Interviewer: The binder covers a patch of release factor glutamine methyltransferase from Actinomycetes where helices, loops and a strand present arginines and glutamines among a few hydrophobic side chains.

The target sequence is: MTEHIEFGPAPGSLDIAFDDRVLRPREWTAAQSAWAADLMATTPGGTVLELCAGAGHIGLLAVAANGRRLVCVDASPVACDYARVNAVANGLAERVEVRESRLEEALADDERFPVVIADPPWVPREQTTRYPQDPLTAIDGGDDGLDVARACLEVIDRHLAPGGSAVLQVGTRAQTDLLREEPCVAEGRLAMVEVRQHVRGVLARIDRA

The starting minibinder, 68 residues long, is: DEYKEEEEFTEYSIEKAEEYLGPENEEKVKKLLEKILDEAYKLRQEKGLTYEELYKKIPELIEELANQ

Here is the predicted structure of the unmutated complex.
């Protein structure tokens, strides 16, 4: 059964369609869209990349008012279909490309993006039973919840443009501490420069160092 | 389990912030919760508090942070 929500603050909210085969859009994640949009004011021009786009709501909202182009990546055909439908429904289709692909295969080696948005599954496997309303593939992030988040960091390390910034979502601050230990961050190619706590998750800003 | 303890603390903090501000004040409740969770994290990392100690501090944190 297709559902709809109003995503983001009015005026300028989007009508987002989805069903129970994709991660339900969570109202608080409009804050991720807002932070990404703020970063666009100080980063170079260029196309925005969204990893693990789901229904596309976070990326679509992030570019809705500022005219940037958006590439959405998701491995789920259902999620990609919703992202395309949502781009059309909100008048953004001419600026949005949806790529149905695994993260590791989605981008040409020479593509660079000044802003990257990522909302990977981040629930530790043993804790996924706490969220029966969500499809397992949309939330299960492996033992510590970070398997897909680490894959997102590898994409960011290869594809974040000079002067660019990424906003990565995880569930807890403890998880952001673990991500600081990844080679791309620990060795200084990327810098996790700010972490913002929200009620149901955590956003991390990651800059090209 | 750190994830589980952090999630449970968050749920408790939601309940207490809503009791203090009234659940209809959604925006104020969200802002207060974000401050509580940030401060709780600092207390764990910098002062070594356990979650048991943090639960006891919730009334004080709410009073201090709601009035900022």

What kind of evidence do we have?

Designer: Every structure and outcome here is computed, and none comes from a binding measurement. Each step changes the best binder so far, called the reference, and is compared with it.

Interviewer: The first change is tyrosine 41 to aspartate, in the binder's second helix. The tyrosine lies against target Arg173 and hydrogen bonds to target Asp177. What happens?

Designer: The variant comes out behind in the prediction, with no reliable placement on the target. Aspartate probably lacks the ring's reach, and it brings negative charge near Asp177.

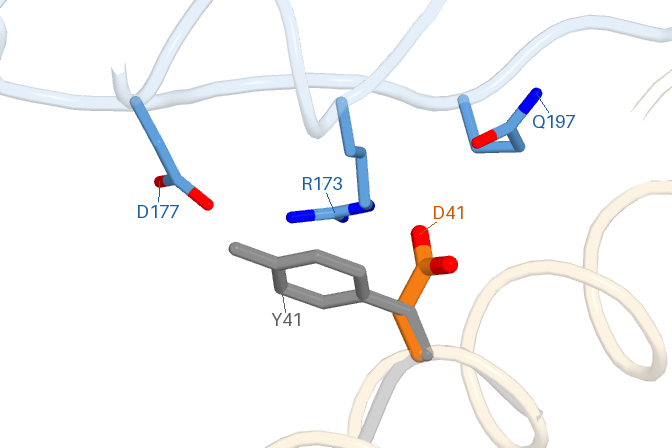
Tyrosine 41 to aspartate, with the old side chain gray, the new one orange, and target Arg173, Asp177 and Gln197 blue. Throughout, dashed lines are the polar contacts of just the one model drawn; the text counts only contacts that most of the models share.

Interviewer: What about aspartate 1 to tyrosine with aspartate 38 to leucine? Asp1 hydrogen bonds to target Gln127, and Asp38 forms a salt bridge with target Arg173.

Designer: That pair falls behind, and its position is uncertain. Leucine cannot form a salt bridge, which may matter, but either change could be responsible.

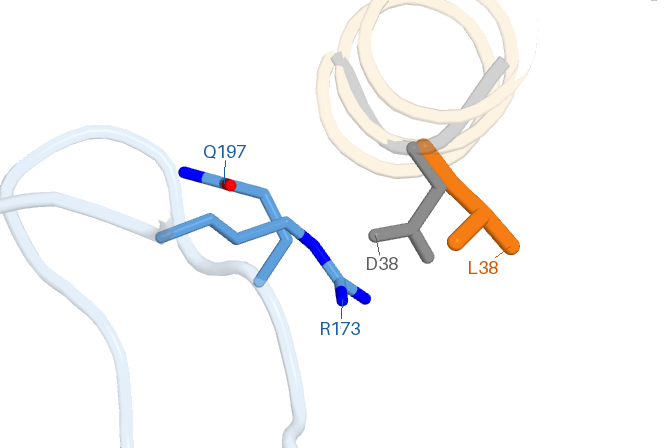
Aspartate 38 to leucine, beside target Arg173 and Gln197.

Interviewer: Next come threonine 10 to tryptophan and leucine 37 to glutamine. Thr10 grazes target Val199, while Leu37 rests on target Gln197.

Designer: The prediction puts this behind too, without a dependable complex. Tryptophan may crowd the target's loop, or glutamine may be a poor substitute for leucine's nonpolar surface.

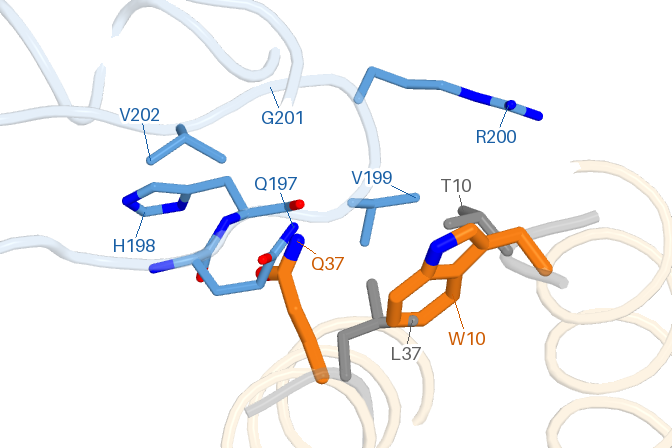
Leucine 37 to glutamine and threonine 10 to tryptophan, near target Gln197, His198, Val199 and Arg200.

Interviewer: And aspartate 1 to glutamate alone, where the binder's tip hydrogen bonds to target Gln127?

Designer: It comes out behind, with no clear docking. The charge is the same, so the extra length might disturb that bond, but the contacts offer no firm explanation.

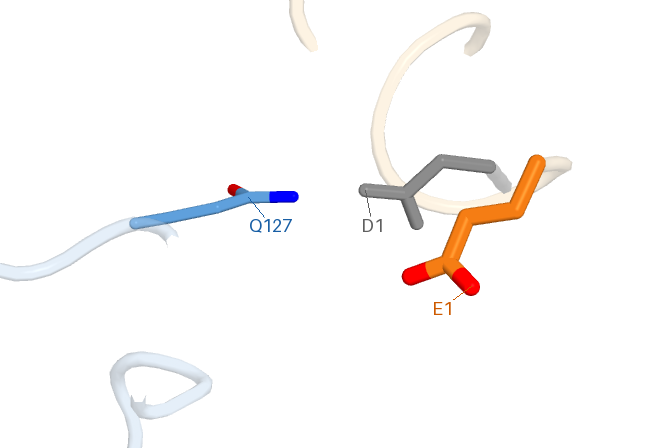
Aspartate 1 to glutamate, next to target Gln127.

Interviewer: In the first helix, take glutamate 6 to glutamine and glutamate 11 to isoleucine. Glu6 touches target Thr172 and hydrogen bonds to the backbone of target Arg173. Glu11 pairs with target Arg130.

Designer: Together they land behind the reference, and the new contacts are uncertain. Both remove negative charge facing an arginine-rich surface, a plausible cost that cannot be divided between them.

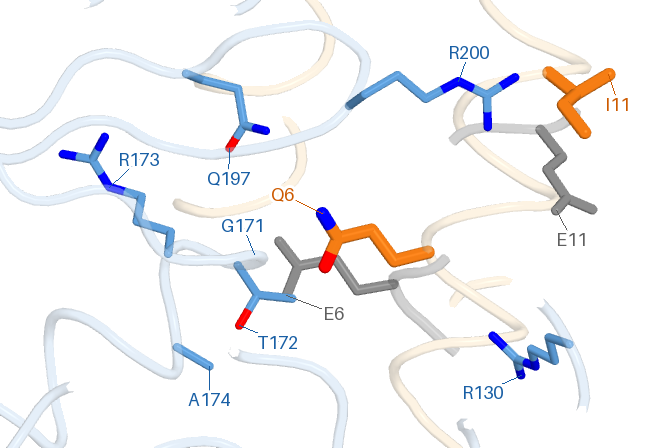
Glutamate 6 to glutamine and glutamate 11 to isoleucine, with target Arg130, Thr172, Arg173 and Arg200.

Interviewer: How does isoleucine 14 to valine fare? The isoleucine sits against target Val199.

Designer: It is behind in the prediction and has no settled placement. Valine is one carbon smaller, so it may cover that hydrophobic spot less fully.

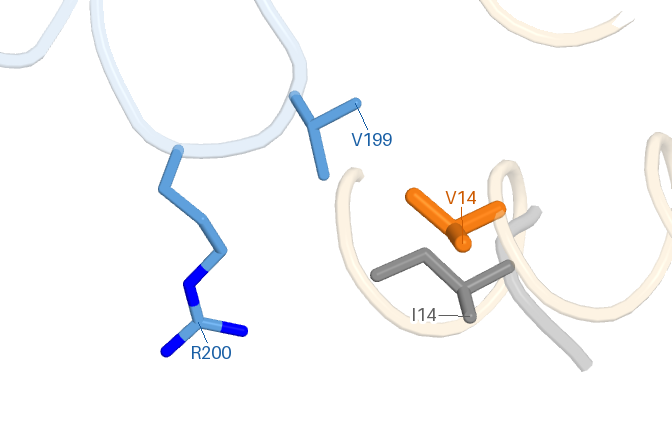
Isoleucine 14 to valine, beside target Val199 and Arg200.

Interviewer: Then glutamate 7 to valine. The glutamate makes a salt bridge with target Arg130 and a hydrogen bond to target Tyr131.

Designer: This comes out far ahead in the prediction and becomes the reference. Val7 only brushes target Arg130, Tyr131 and Thr172. Binder Glu8 now pairs with Arg130, and binder Tyr41 gains packing against target Asp177. A compact, uncharged side chain may let the helix settle without the cost of partly burying a charge, while its neighbour supplies the salt bridge. A residue can make attractive contacts and still suit its position poorly.

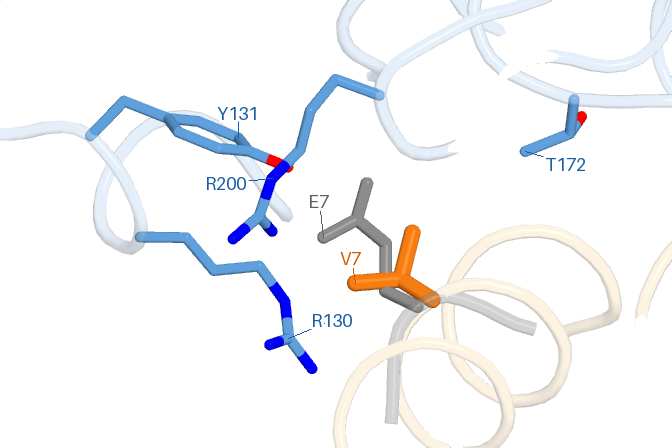
Glutamate 7 to valine, among target Arg130, Tyr131, Thr172 and Arg200.

Interviewer: With Val7 in place, what about glutamate 2 to tyrosine and leucine 37 to glutamate? The old residues lie against target Ala174 and Gln197, respectively.

Designer: They come out far behind, with no trustworthy arrangement. Both variants that make position 37 polar lose ground, suggesting that leucine's packing matters, though each carries another change.

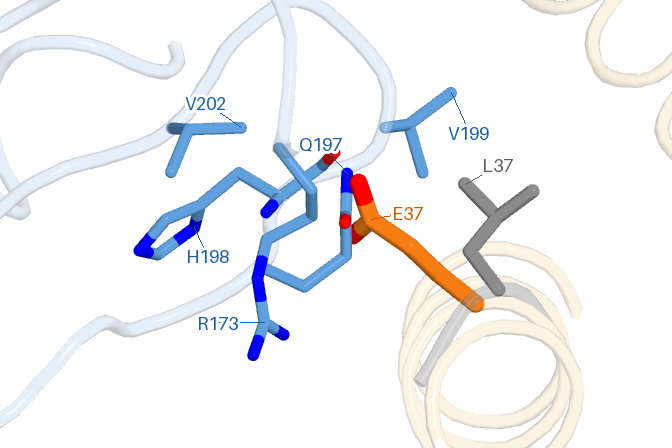
Leucine 37 to glutamate, near target Arg173, Gln197, His198 and Val199.

Interviewer: Binder Glu34 rests against target His198. What does glutamate 34 to tryptophan do?

Designer: That change alone puts the design far behind, and its placement is unresolved. The large ring may not fit against the target's strand, or the lost charge may matter.

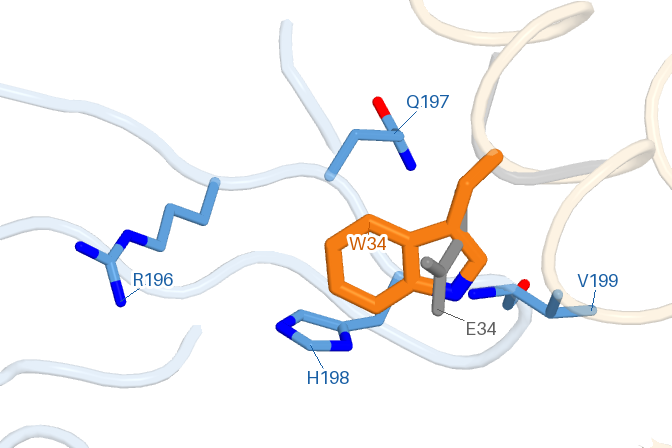
Glutamate 34 to tryptophan, with target Arg196, Gln197, His198 and Val199.

Interviewer: Now tyrosine 3 to histidine and glutamine 45 to lysine. Tyr3 contacts target Trp122, Pro124, Gln127, Thr172 and Gln175, and hydrogen bonds to target Tyr131. Gln45 just reaches target Asp177.

Designer: The pair comes out ahead, and both changes are kept. His3 still nestles against Trp122, Pro124, Thr172 and Gln175, with its hydrogen bond now going to Thr172. Lys45 forms a salt bridge with Asp177. The smaller ring, the new charge pair or both could account for the gain, which comes despite binder Asp1 sitting near the like-charged target Glu126.

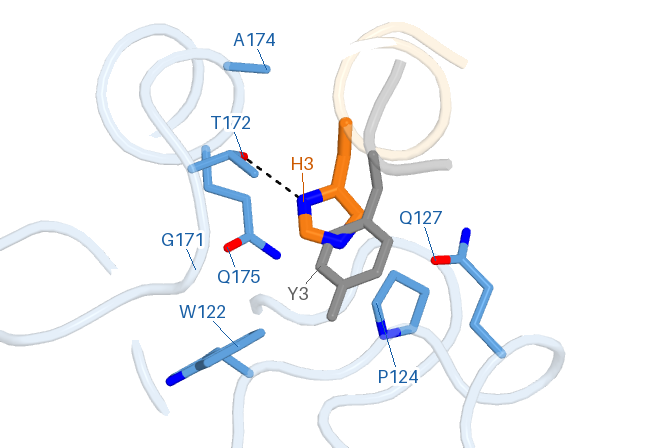
Tyrosine 3 to histidine, among target Trp122, Pro124, Gln127, Thr172 and Gln175.

Interviewer: What about glutamate 11 to alanine with tyrosine 41 to serine? In this reference Glu11 pairs with target Arg200, and Tyr41 lies across target Arg173 and Asp177, hydrogen bonding to the latter.

Designer: The prediction places it far behind and gives no reliable complex. Both replacements are probably too short to maintain those contacts, and the result agrees with the earlier loss of the Tyr41 ring.

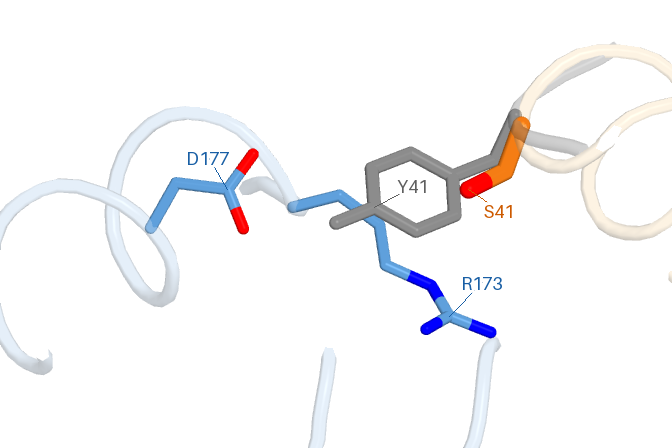
Tyrosine 41 to serine, beside target Arg173 and Asp177.

Interviewer: The next step combines glutamate 8 to alanine and leucine 33 to valine. Glu8 by now only skims target Arg130, and Leu33 touches target Val199.

Designer: This one is ahead in the prediction, so both changes join the reference. Ala8 has no lasting target contact. Val33 stays against Val199, which binder Lys30 and Glu34 now touch too. Binder Asp1 loses its bond to target Gln127 but also its closeness to target Glu126. The smaller valine may let the helix close around Val199, though its effect is not isolated.

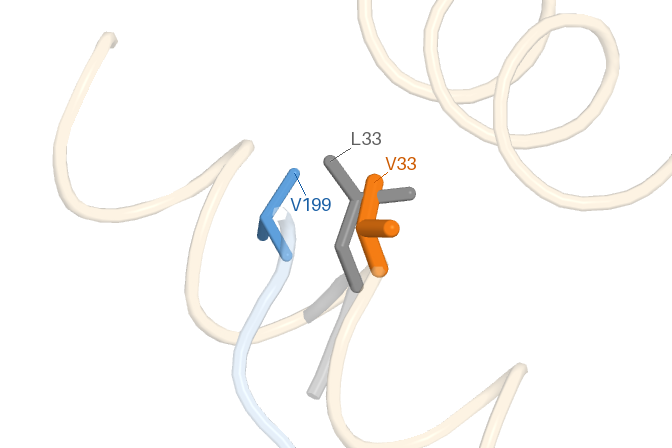
Leucine 33 to valine, next to target Val199.

Interviewer: And glutamate 2 to tryptophan? Here the glutamate makes only glancing contact with target Ala174.

Designer: It comes out far behind. Trp2 packs against target Asp144, Ala174 and Gln175. Meanwhile binder His3 gains target Gln127 but loses its contacts with target Trp122 and Gln175 and its hydrogen bond to target Thr172. The tryptophan seems to win its contacts by displacing a more valuable neighbour.

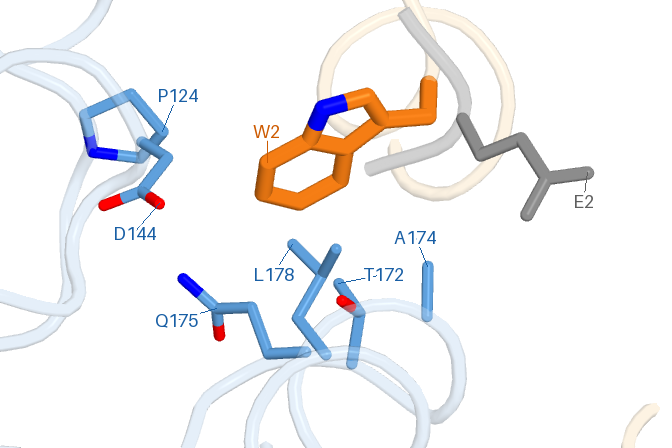
Glutamate 2 to tryptophan, with target Pro124, Asp144, Thr172, Ala174 and Gln175.

Interviewer: Consider glutamate 2 to arginine with aspartate 38 to phenylalanine. Glu2 is at the edge of target Ala174, and Asp38 pairs with target Arg173.

Designer: Far behind is where this lands, with its position in doubt. Both variants that replace Asp38 with a hydrophobic residue fall back, pointing to the salt bridge, although a large residue at position 2 could also be to blame.

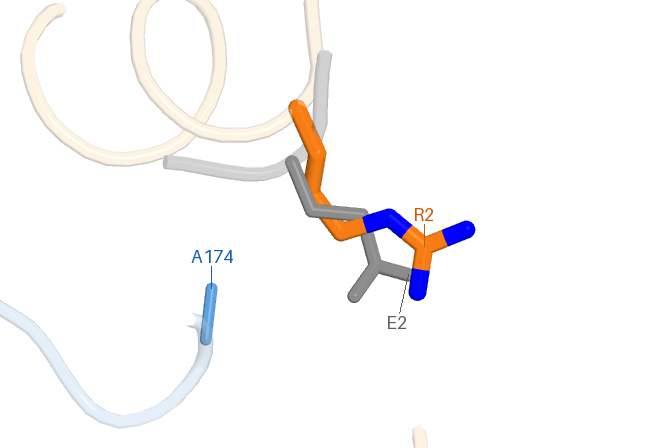
Glutamate 2 to arginine, near target Ala174.

Interviewer: What of glutamate 34 to glutamine and tyrosine 41 to leucine? Glu34 touches target His198 and Val199, while Tyr41 still meets target Arg173 and Asp177.

Designer: The variant comes out far behind and lacks a convincing placement. Leucine offers neither a flat ring nor a hydroxyl for Asp177, which could explain it, but the glutamine may contribute.

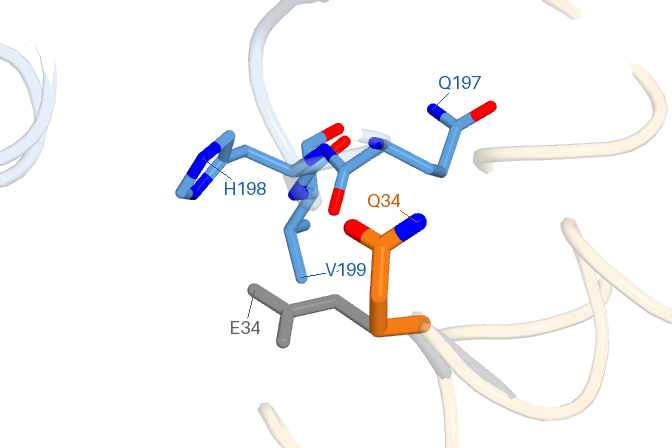
Glutamate 34 to glutamine, beside target Gln197, His198 and Val199.

Interviewer: And isoleucine 14 to glutamate, again with glutamate 34 to glutamine? Both old residues contact target Val199, and Glu34 also meets target His198.

Designer: This too is far behind in the prediction, with no dependable contacts to inspect. A charge against hydrophobic Val199 is probably costly. Every variant lacking Glu34 falls far back as well, though glutamine there never appears alone.

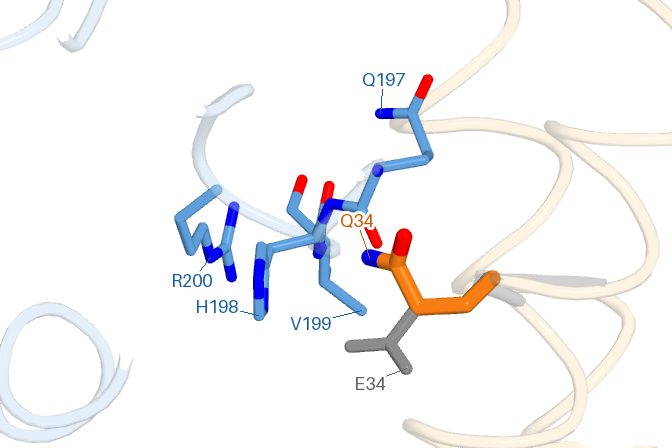
Glutamate 34 to glutamine, with target Gln197, His198, Val199 and Arg200.

Interviewer: Which design is best overall?

Designer: The one carrying tyrosine 3 to histidine, glutamate 7 to valine, glutamate 8 to alanine, leucine 33 to valine and glutamine 45 to lysine. It comes out far ahead of the start, with a confidently predicted interface.

Its sequence is: DEHKEEVAFTEYSIEKAEEYLGPENEEKVKKLVEKILDEAYKLRKEKGLTYEELYKKIPELIEELANQ

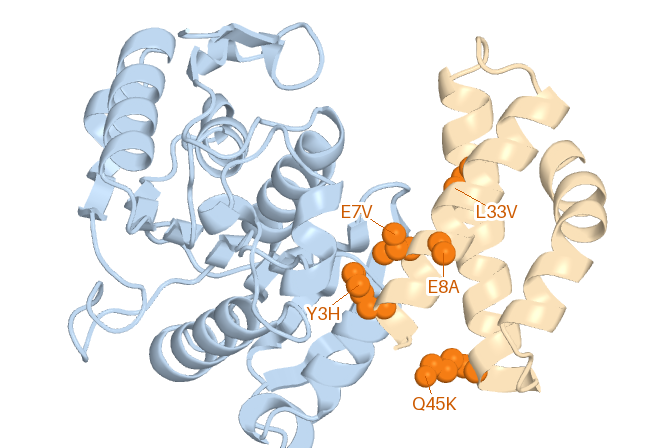
The whole final complex, with the target pale blue, the binder pale orange and side chains that differ from the start as orange spheres.

Interviewer: So what does this target want from a binder?

Designer: On the binder's first helix, the predictions favor a compact, uncharged residue at position 7, the clearest single gain. They also favor a ring at position 3 against target Trp122 and Pro124, with histidine able to bond to target Thr172. The best design keeps Glu6 for the target backbone at Arg173 and Ala174, and Glu11 for target Arg200.

The favored packing surrounds target Val199 with binder Ile14, Lys30, Val33 and Glu34, and sets binder Leu37 on target Gln197. Further along the second helix, an acid at 38 meets target Arg173, a lysine at 45 meets target Asp177, and a tyrosine at 41 spans both. Several of these preferences rest on paired changes and are less certain.

The predictions argue against bulky residues at binder positions 2 and 34, shortening or charging position 14, and replacing Tyr41. More tentatively, they disfavor a polar residue at 37 or a hydrophobic one at 38.